# Nanobody substitutions against flagellar protein FlbD

A phenylalanine on a helix of the bacterial flagellar protein FlbD, flanked by leucines, marks a greasy patch facing this nanobody's three binding loops, CDR1 to CDR3. The complexes described here are computed models, and every outcome is a prediction drawn from them, not a measurement.

Target: MIALTRLNGKSFTLNALYIETVEAFPDTTILLTNGRRYVVKEAVHEVNALSLSFFQKVNLLNLAQEGGSTS

Starting nanobody: QVQLVESGGGLVQAGGSLRLSCAASGFTSSRYYDAWFRRAPGKEREFVAAISYDGSSAYYTDSVKGRFTISRDHAKNTVSLQMNSLRPEDTAVYYCARAVFEYTETTIRFKKYWGQGTRVTVSA

A model of the two together, with the target as the first chain:
């Protein structure tokens, strides 16, 4: 689950596994696999970073293949 | 062209087992995870299971934990879902998905790809 903020300032949680697309029009719009849409205050890069953090927390993604610094 | 093709669906009695497979082709990214979703009649598509790129980690929805096992064959570029102790509530079209991440210096791009689905029917 990731925490996001609607345009009216109310927070909600979203299961990142359901995210289909994240695009700005110009506000960030999240399309879910069930067809639902949310418009949020977070920038596209913030939503993607929150999603990546969730996927790492559940061990679905590993940054070891990243071309940046080694650890 | 990227492609995901599911197979292995069918009719099975409650308590039985079935193994689904998903063959991936045409993908060039090395940063992704694979997942299974399902859609029961009259319901929304729901998450079932996911597996990491290297197959070392798996994540399951609570209703299938202990009964379903997701696995990966890197050599064949396939992902499988072993479904044991099947219940009528597991009846659905099962979809394979691949979530691909692309990094740039300034952003992370995310795209999810889908197969056409394979039907599983569990009779009482």

That phenylalanine is target F55, initially covered by binder Y33 and F101. Numbering is sequential along each chain, not by antibody convention. Each step makes substitutions in the baseline, the best binder so far.

## S52->T, S57->D, F101->M and Y103->V

What happens when four contacting residues change together?

The variant is predicted to bind far worse and cannot be placed reliably. The CDR2 serines originally meet target L60 and N59, while the CDR3 rings cover L52, F55 and L61. Losing aromatic cover may matter, but no substitution is isolated.

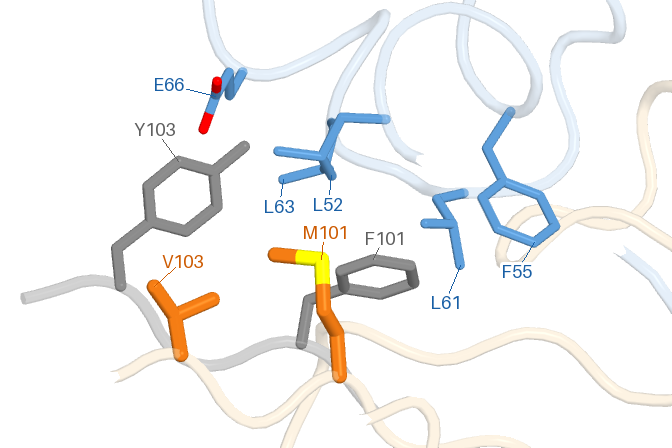
F101->M and Y103->V near target L52, F55 and L61, with old side chains gray, new ones orange and target residues blue. Dashes in these pictures mark polar contacts in a single prediction; the description keeps to bonds found in a majority of the models.

## Y33->V and F110->L

How do aliphatic side chains compare with these rings?

The pair is predicted to be harmless, and the baseline stays. In CDR1, valine loses target L17 and F55 but keeps L60 and L61. In CDR3, leucine still meets target I19, so enough hydrophobic contact apparently survives.

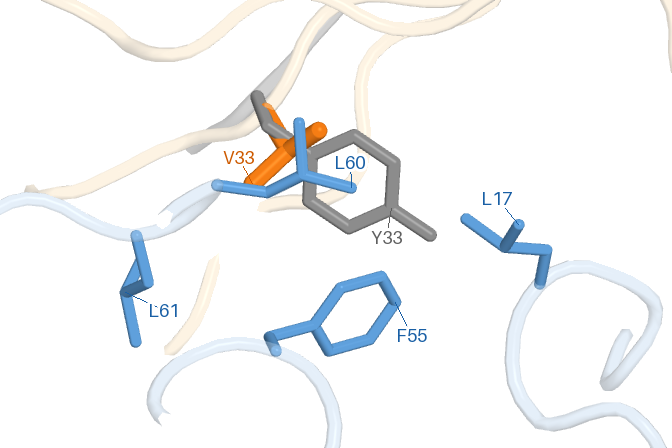
Y33->V beside target L17, F55, L60 and L61.

## R31->N and I108->F

What do a CDR1 amide and a CDR3 ring do?

Predicted binding is about the same, and neither is kept. N31 reaches target L63, while F108 adds target L52 to its predecessor's N48 contacts. Extra contact alone brings no clear benefit.

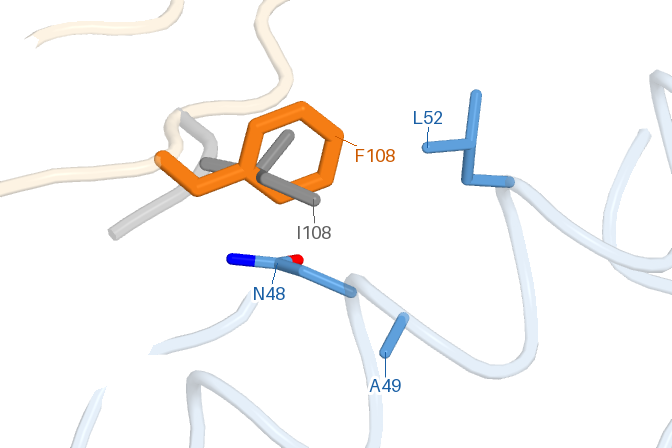
I108->F beside target N48, A49 and L52.

## Y53->N and I108->T

Do smaller polar residues make a difference here?

By the score they are neutral, leaving the baseline unchanged. Position 53 in CDR2 only grazes target L60 either way. T108 loses packing against target N48 but preserves the hydrogen bond made by its own backbone.

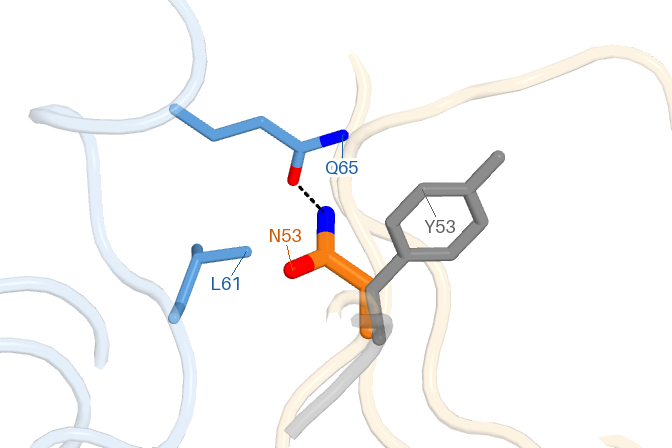
Y53->N near target L61 and Q65.

## F101->Y and T106->D

What follows from a ring hydroxyl and an acid in CDR3?

This design is predicted to bind better and becomes the baseline. The pose shifts: Y101 keeps target L61 but leaves F55, and position 106, previously without stable contact, brushes target A49 and L52. Binder I108 gains target S51 and L52. The repositioning may explain the gain, which belongs to the pair.

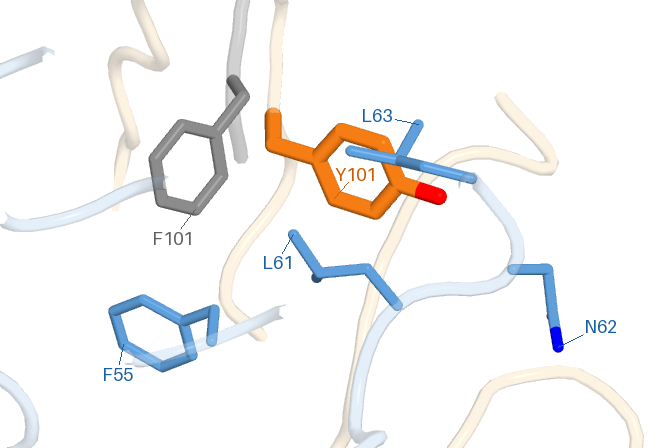
F101->Y among target F55, L61, N62 and L63.

## I108->V and K112->S

What does shortening two CDR3 side chains do?

The result is predicted to bind more weakly. V108 keeps only target L52, losing N48, S51 and L61. Serine gives up lysine's hydrogen bonds to the target backbone at L17 and I19, probably for lack of reach.

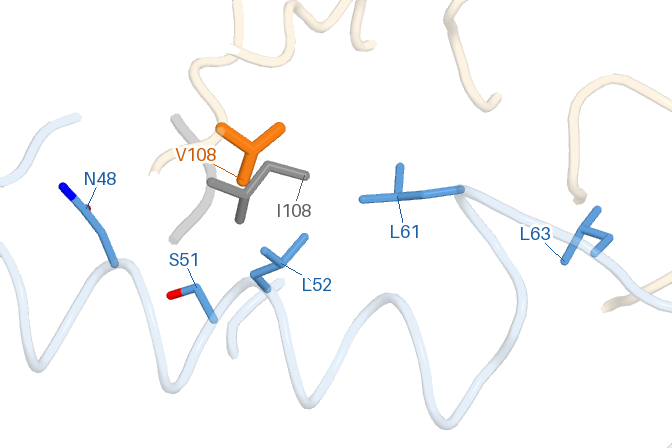
I108->V near target N48, S51, L52 and L61.

## D54->T and K112->L

How does the binder fare without these two charges?

It is inferior by the score. Position 54 in CDR2 still skims target N62, but leucine's side chain cannot hydrogen-bond to target L17 and I19. Together with the previous step, this suggests that the lysine's amino group matters.

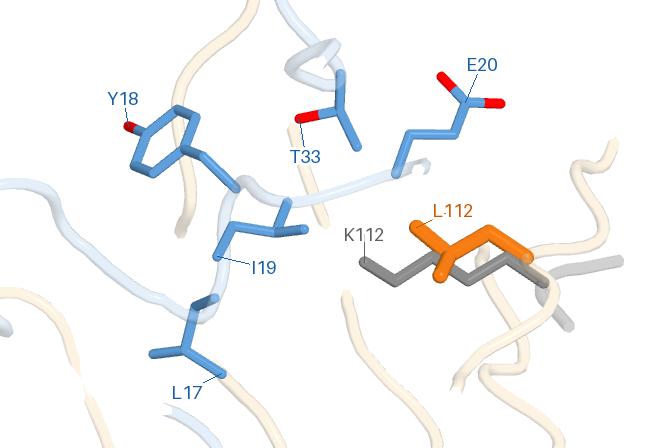
K112->L beside target L17, I19, E20 and T33.

## S52->P and I108->F

What happens with proline in CDR2 and phenylalanine in CDR3?

The design is predicted to bind more tightly, and both substitutions carry forward. Proline keeps serine's contact with target L60. In a shifted pose, F108 leaves target L52 and L61 to nestle against V22, V44, V47, N48 and S51, pairing backbones with V22 instead of N48. Binder Y101 now hydrogen-bonds to target N48.

The ring seems to suit this largely nonpolar space between strand and helix. Since I108->F appears earlier in a neutral pair, its value probably depends on context.

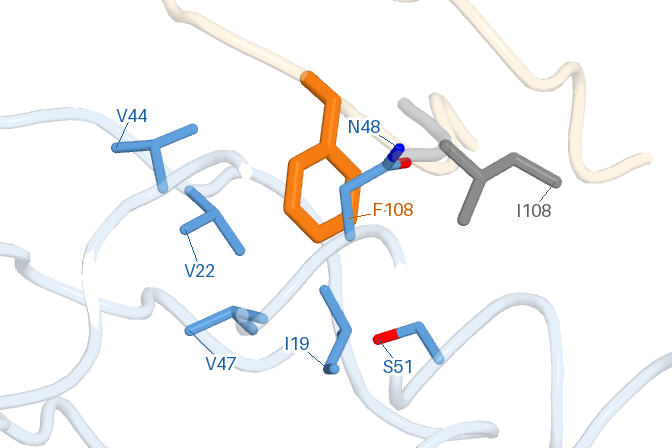
I108->F among target V22, V44, V47, N48 and S51, with the old binder overlaid on the new pose.

## S57->R and F108->Y

What comes of adding a charge and a ring hydroxyl?

The combination is predicted to be harmful. Arginine loses serine's hydrogen bond to target N59. Y108 leaves the site around target V22, making only a backbone hydrogen bond to N48, perhaps because burying a hydroxyl among valines is costly.

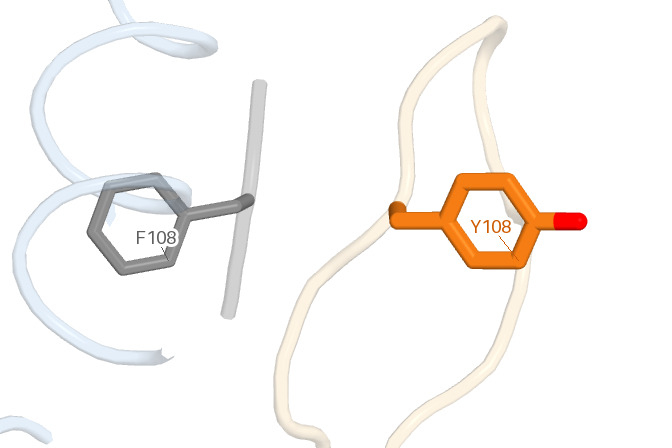
F108->Y, with the old binder overlaid on the new pose and no target residue close enough to draw.

## R31->P and F110->L

How does leucine at 110 fare alongside a CDR1 proline?

This variant is predicted to bind worse. Position 31 still touches target L63, but L110 retains only target F55, losing I19, S51 and backbone pairing with E20. F110 does more in this pose than at the start, which may explain why leucine is tolerated earlier.

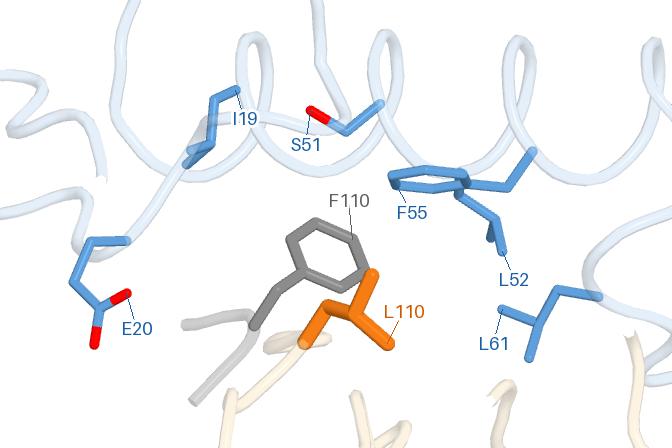
F110->L among target I19, E20, S51 and F55.

## R31->S, P52->S, Y53->R and K111->R

What results from substitutions across all three loops?

The design is superior by the score, and all four enter the baseline. S31 loosens contact with target L63, and the restored S52 still meets target L60. R53 brushes target L60 and Q65 where tyrosine has no stable partner, while position 111 still grazes target E20. These contacts do not explain the gain.

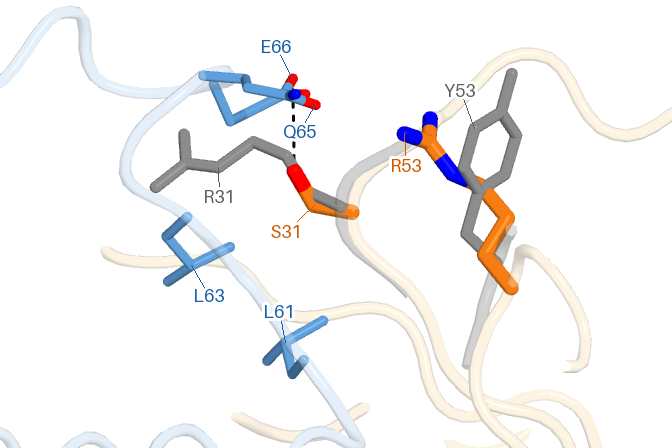
R31->S and Y53->R near target L61, L63, Q65 and E66.

## Y103->F, T107->G, F108->V and F110->L

What does trimming four CDR3 side chains do?

Predicted binding is far weaker. The pose shifts, F103 trades target N48 for L52 and L63, and G107 loses target E23. V108 and L110 lose their backbone pairing with target V22 and E20, suggesting that the two rings help hold CDR3 along that strand.

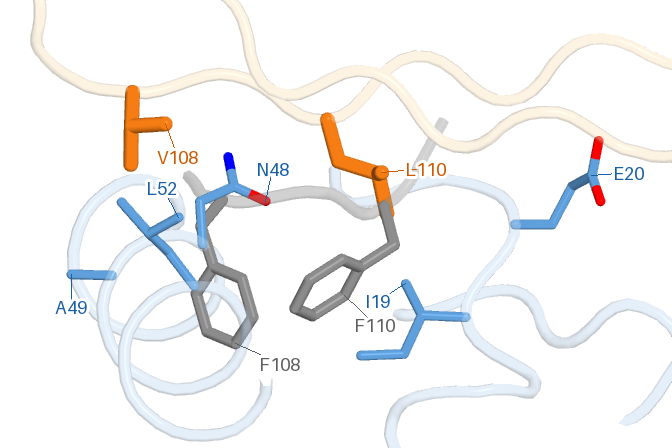
F108->V and F110->L near target I19, E20, N48 and L52, with the old binder overlaid on the new pose.

## S31->T, I51->Y, R109->K and R111->N

How much do these lightly engaged positions matter?

Together the substitutions are predicted to be very harmful, leaving no dependable pose. In the baseline, R109 rests on target T21 and the others make only glancing contacts. Tyrosine might crowd the base of CDR2, but the contacts leave the cause open.

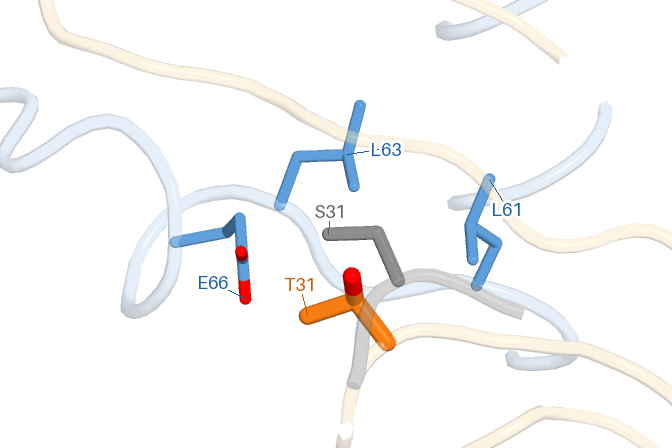
S31->T near target L61, L63 and E66, with the variant overlaid on the earlier pose.

## Y32->M, S52->W, S57->H and K112->Y

What happens when one ring goes and three arrive?

The variant is far inferior by the score, and its placement is uncertain. Baseline Y32 hardly meets the target, but the serines sit against target L60 and N59, where rings may not fit. Tyrosine also cannot reproduce K112's salt bridge with target E20.

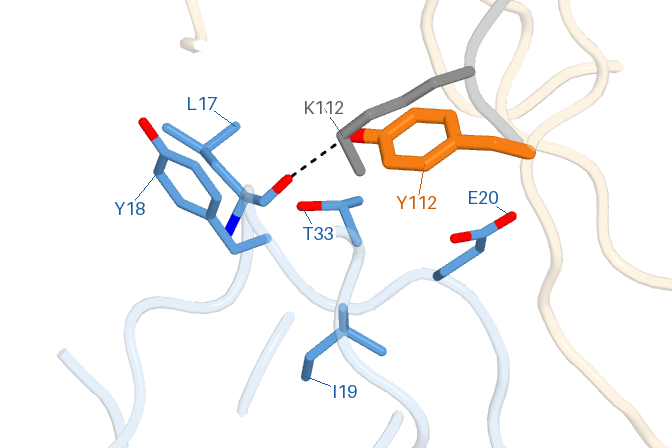
K112->Y beside target L17, I19, E20 and T33.

## S31->N and Y101->F

What if position 101 returns to phenylalanine alongside a CDR1 amide?

The binder is predicted to bind much more weakly. As the pose shifts, N31 settles on target L63, and F101 gains target F55 but loses the hydrogen bond to N48. The missing hydroxyl is a plausible cause, though it is not tested alone.

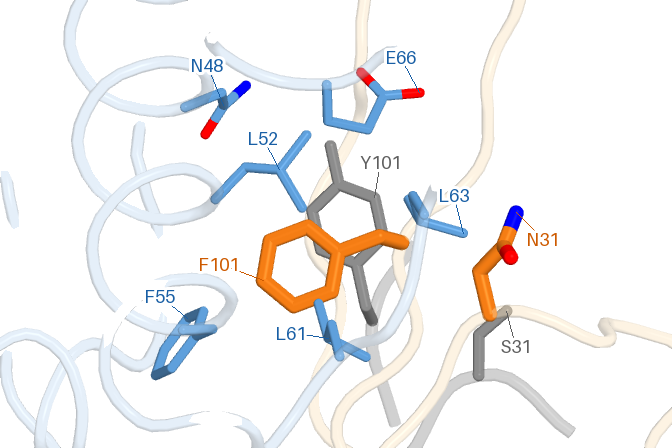
Y101->F and S31->N near target N48, L52, F55 and L63.

## S57->L, Y101->V, F108->L and R109->S

How do three aliphatic residues and a serine perform?

They are predicted to be strongly harmful. L57 and V101 lose hydrogen bonds to target N59 and N48, L108 leaves the site around target V22, and S109 loses target T21. Hydrophobicity alone seems a poor replacement for shape and polar pairing.

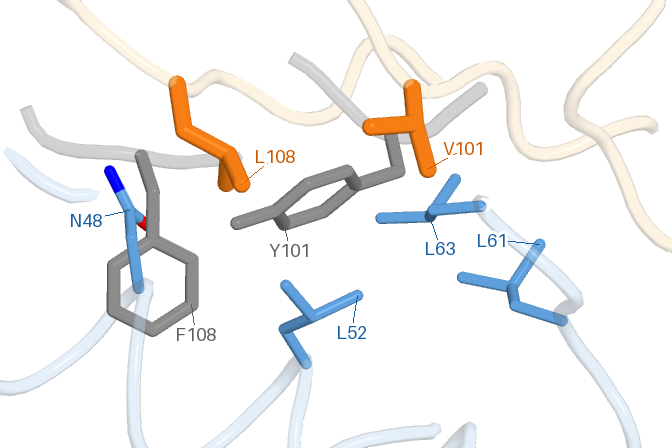
F108->L and Y101->V near target N48, L52, L61 and L63, with the old binder overlaid on the new pose.

## S30->M and Y33->L

What does a more aliphatic CDR1 bring?

It is predicted to bind far worse. M30 loses a faint contact with target E66, while L33 keeps target F55 but exchanges L17 for L60. Binder Y101 also loses its bond to target N48, suggesting a disturbance that spreads into CDR3.

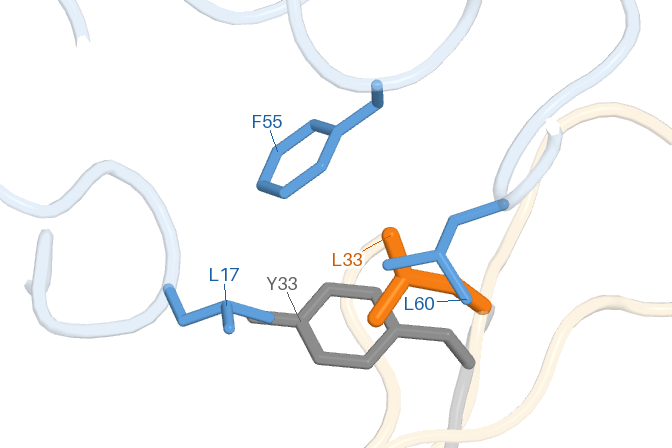
Y33->L beside target L17, F55 and L60.

## Y103->L and F108->Y

How does tyrosine at 108 behave with leucine at 103?

By the score, the pair is greatly inferior. L103 loses target N48, and Y108 moves from the valine-lined site to target L52 and L63. Both variants carrying Y108 vacate that site, supporting the idea that its hydroxyl fits poorly.

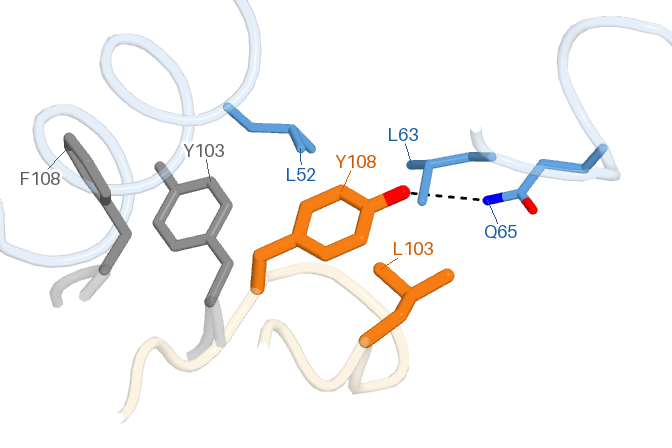
F108->Y and Y103->L near target L52, L63 and Q65, with the old binder overlaid on the new pose.

## S31->N and Y33->S

What do two small polar residues do in CDR1?

Much weaker binding is predicted. N31 gains packing with target L63 and a hydrogen bond to the backbone of A64, but S33 trades target L17 and F55 for L60. Binder Y101 again loses its bond to target N48. The new contacts apparently cannot compensate.

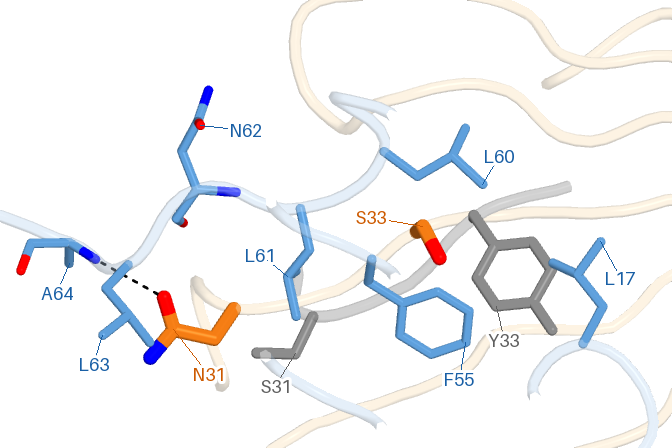
Y33->S and S31->N near target L17, F55, L60, L63 and A64.

## What FlbD wants from a binder

The best design comes from the step combining R31->S, P52->S, Y53->R and K111->R. It is predicted to bind far better than the start, with moderate confidence in the modeled interface. Its net substitutions are R31->S, Y53->R, F101->Y, T106->D, I108->F and K111->R.

Final nanobody: QVQLVESGGGLVQAGGSLRLSCAASGFTSSSYYDAWFRRAPGKEREFVAAISRDGSSAYYTDSVKGRFTISRDHAKNTVSLQMNSLRPEDTAVYYCARAVYEYTEDTFRFRKYWGQGTRVTVSA

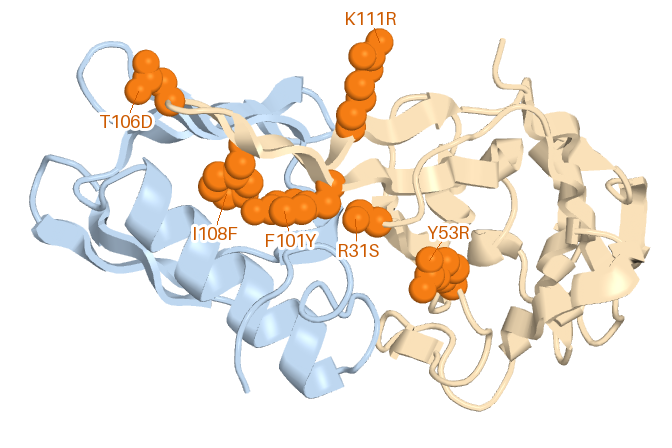
The final complex, with the target pale blue, the binder pale orange and side chains that differ from the start as orange spheres.

The predictions favor a CDR3 that pairs its backbone with the target strand at E20 and V22. Phenylalanine suits position 108, against target V22, V44 and V47, and position 110, against target I19, F55 and L61. Tyrosine at 101 combines packing with a hydrogen bond to target N48. Lysine at 112 supplies the reach and charge to engage target E20 and the backbone of L17 and I19.

Around this core, the favored design keeps Y33 on target L17 and F55, and small serines at 52 and 57 beside target L60 and N59. Binder Y59 covers target F54 and V58, framework F37 and F47 meet target Y18, and framework E44 forms a salt bridge with target R36, although these four are never varied.

In this pose, the predictions disfavor tyrosine at 108, smaller residues at 33, 101, 108 or 110, replacement of K112, and bulk or charge at 57. Because every step combines substitutions, these preferences are inferences, strongest where several variants agree.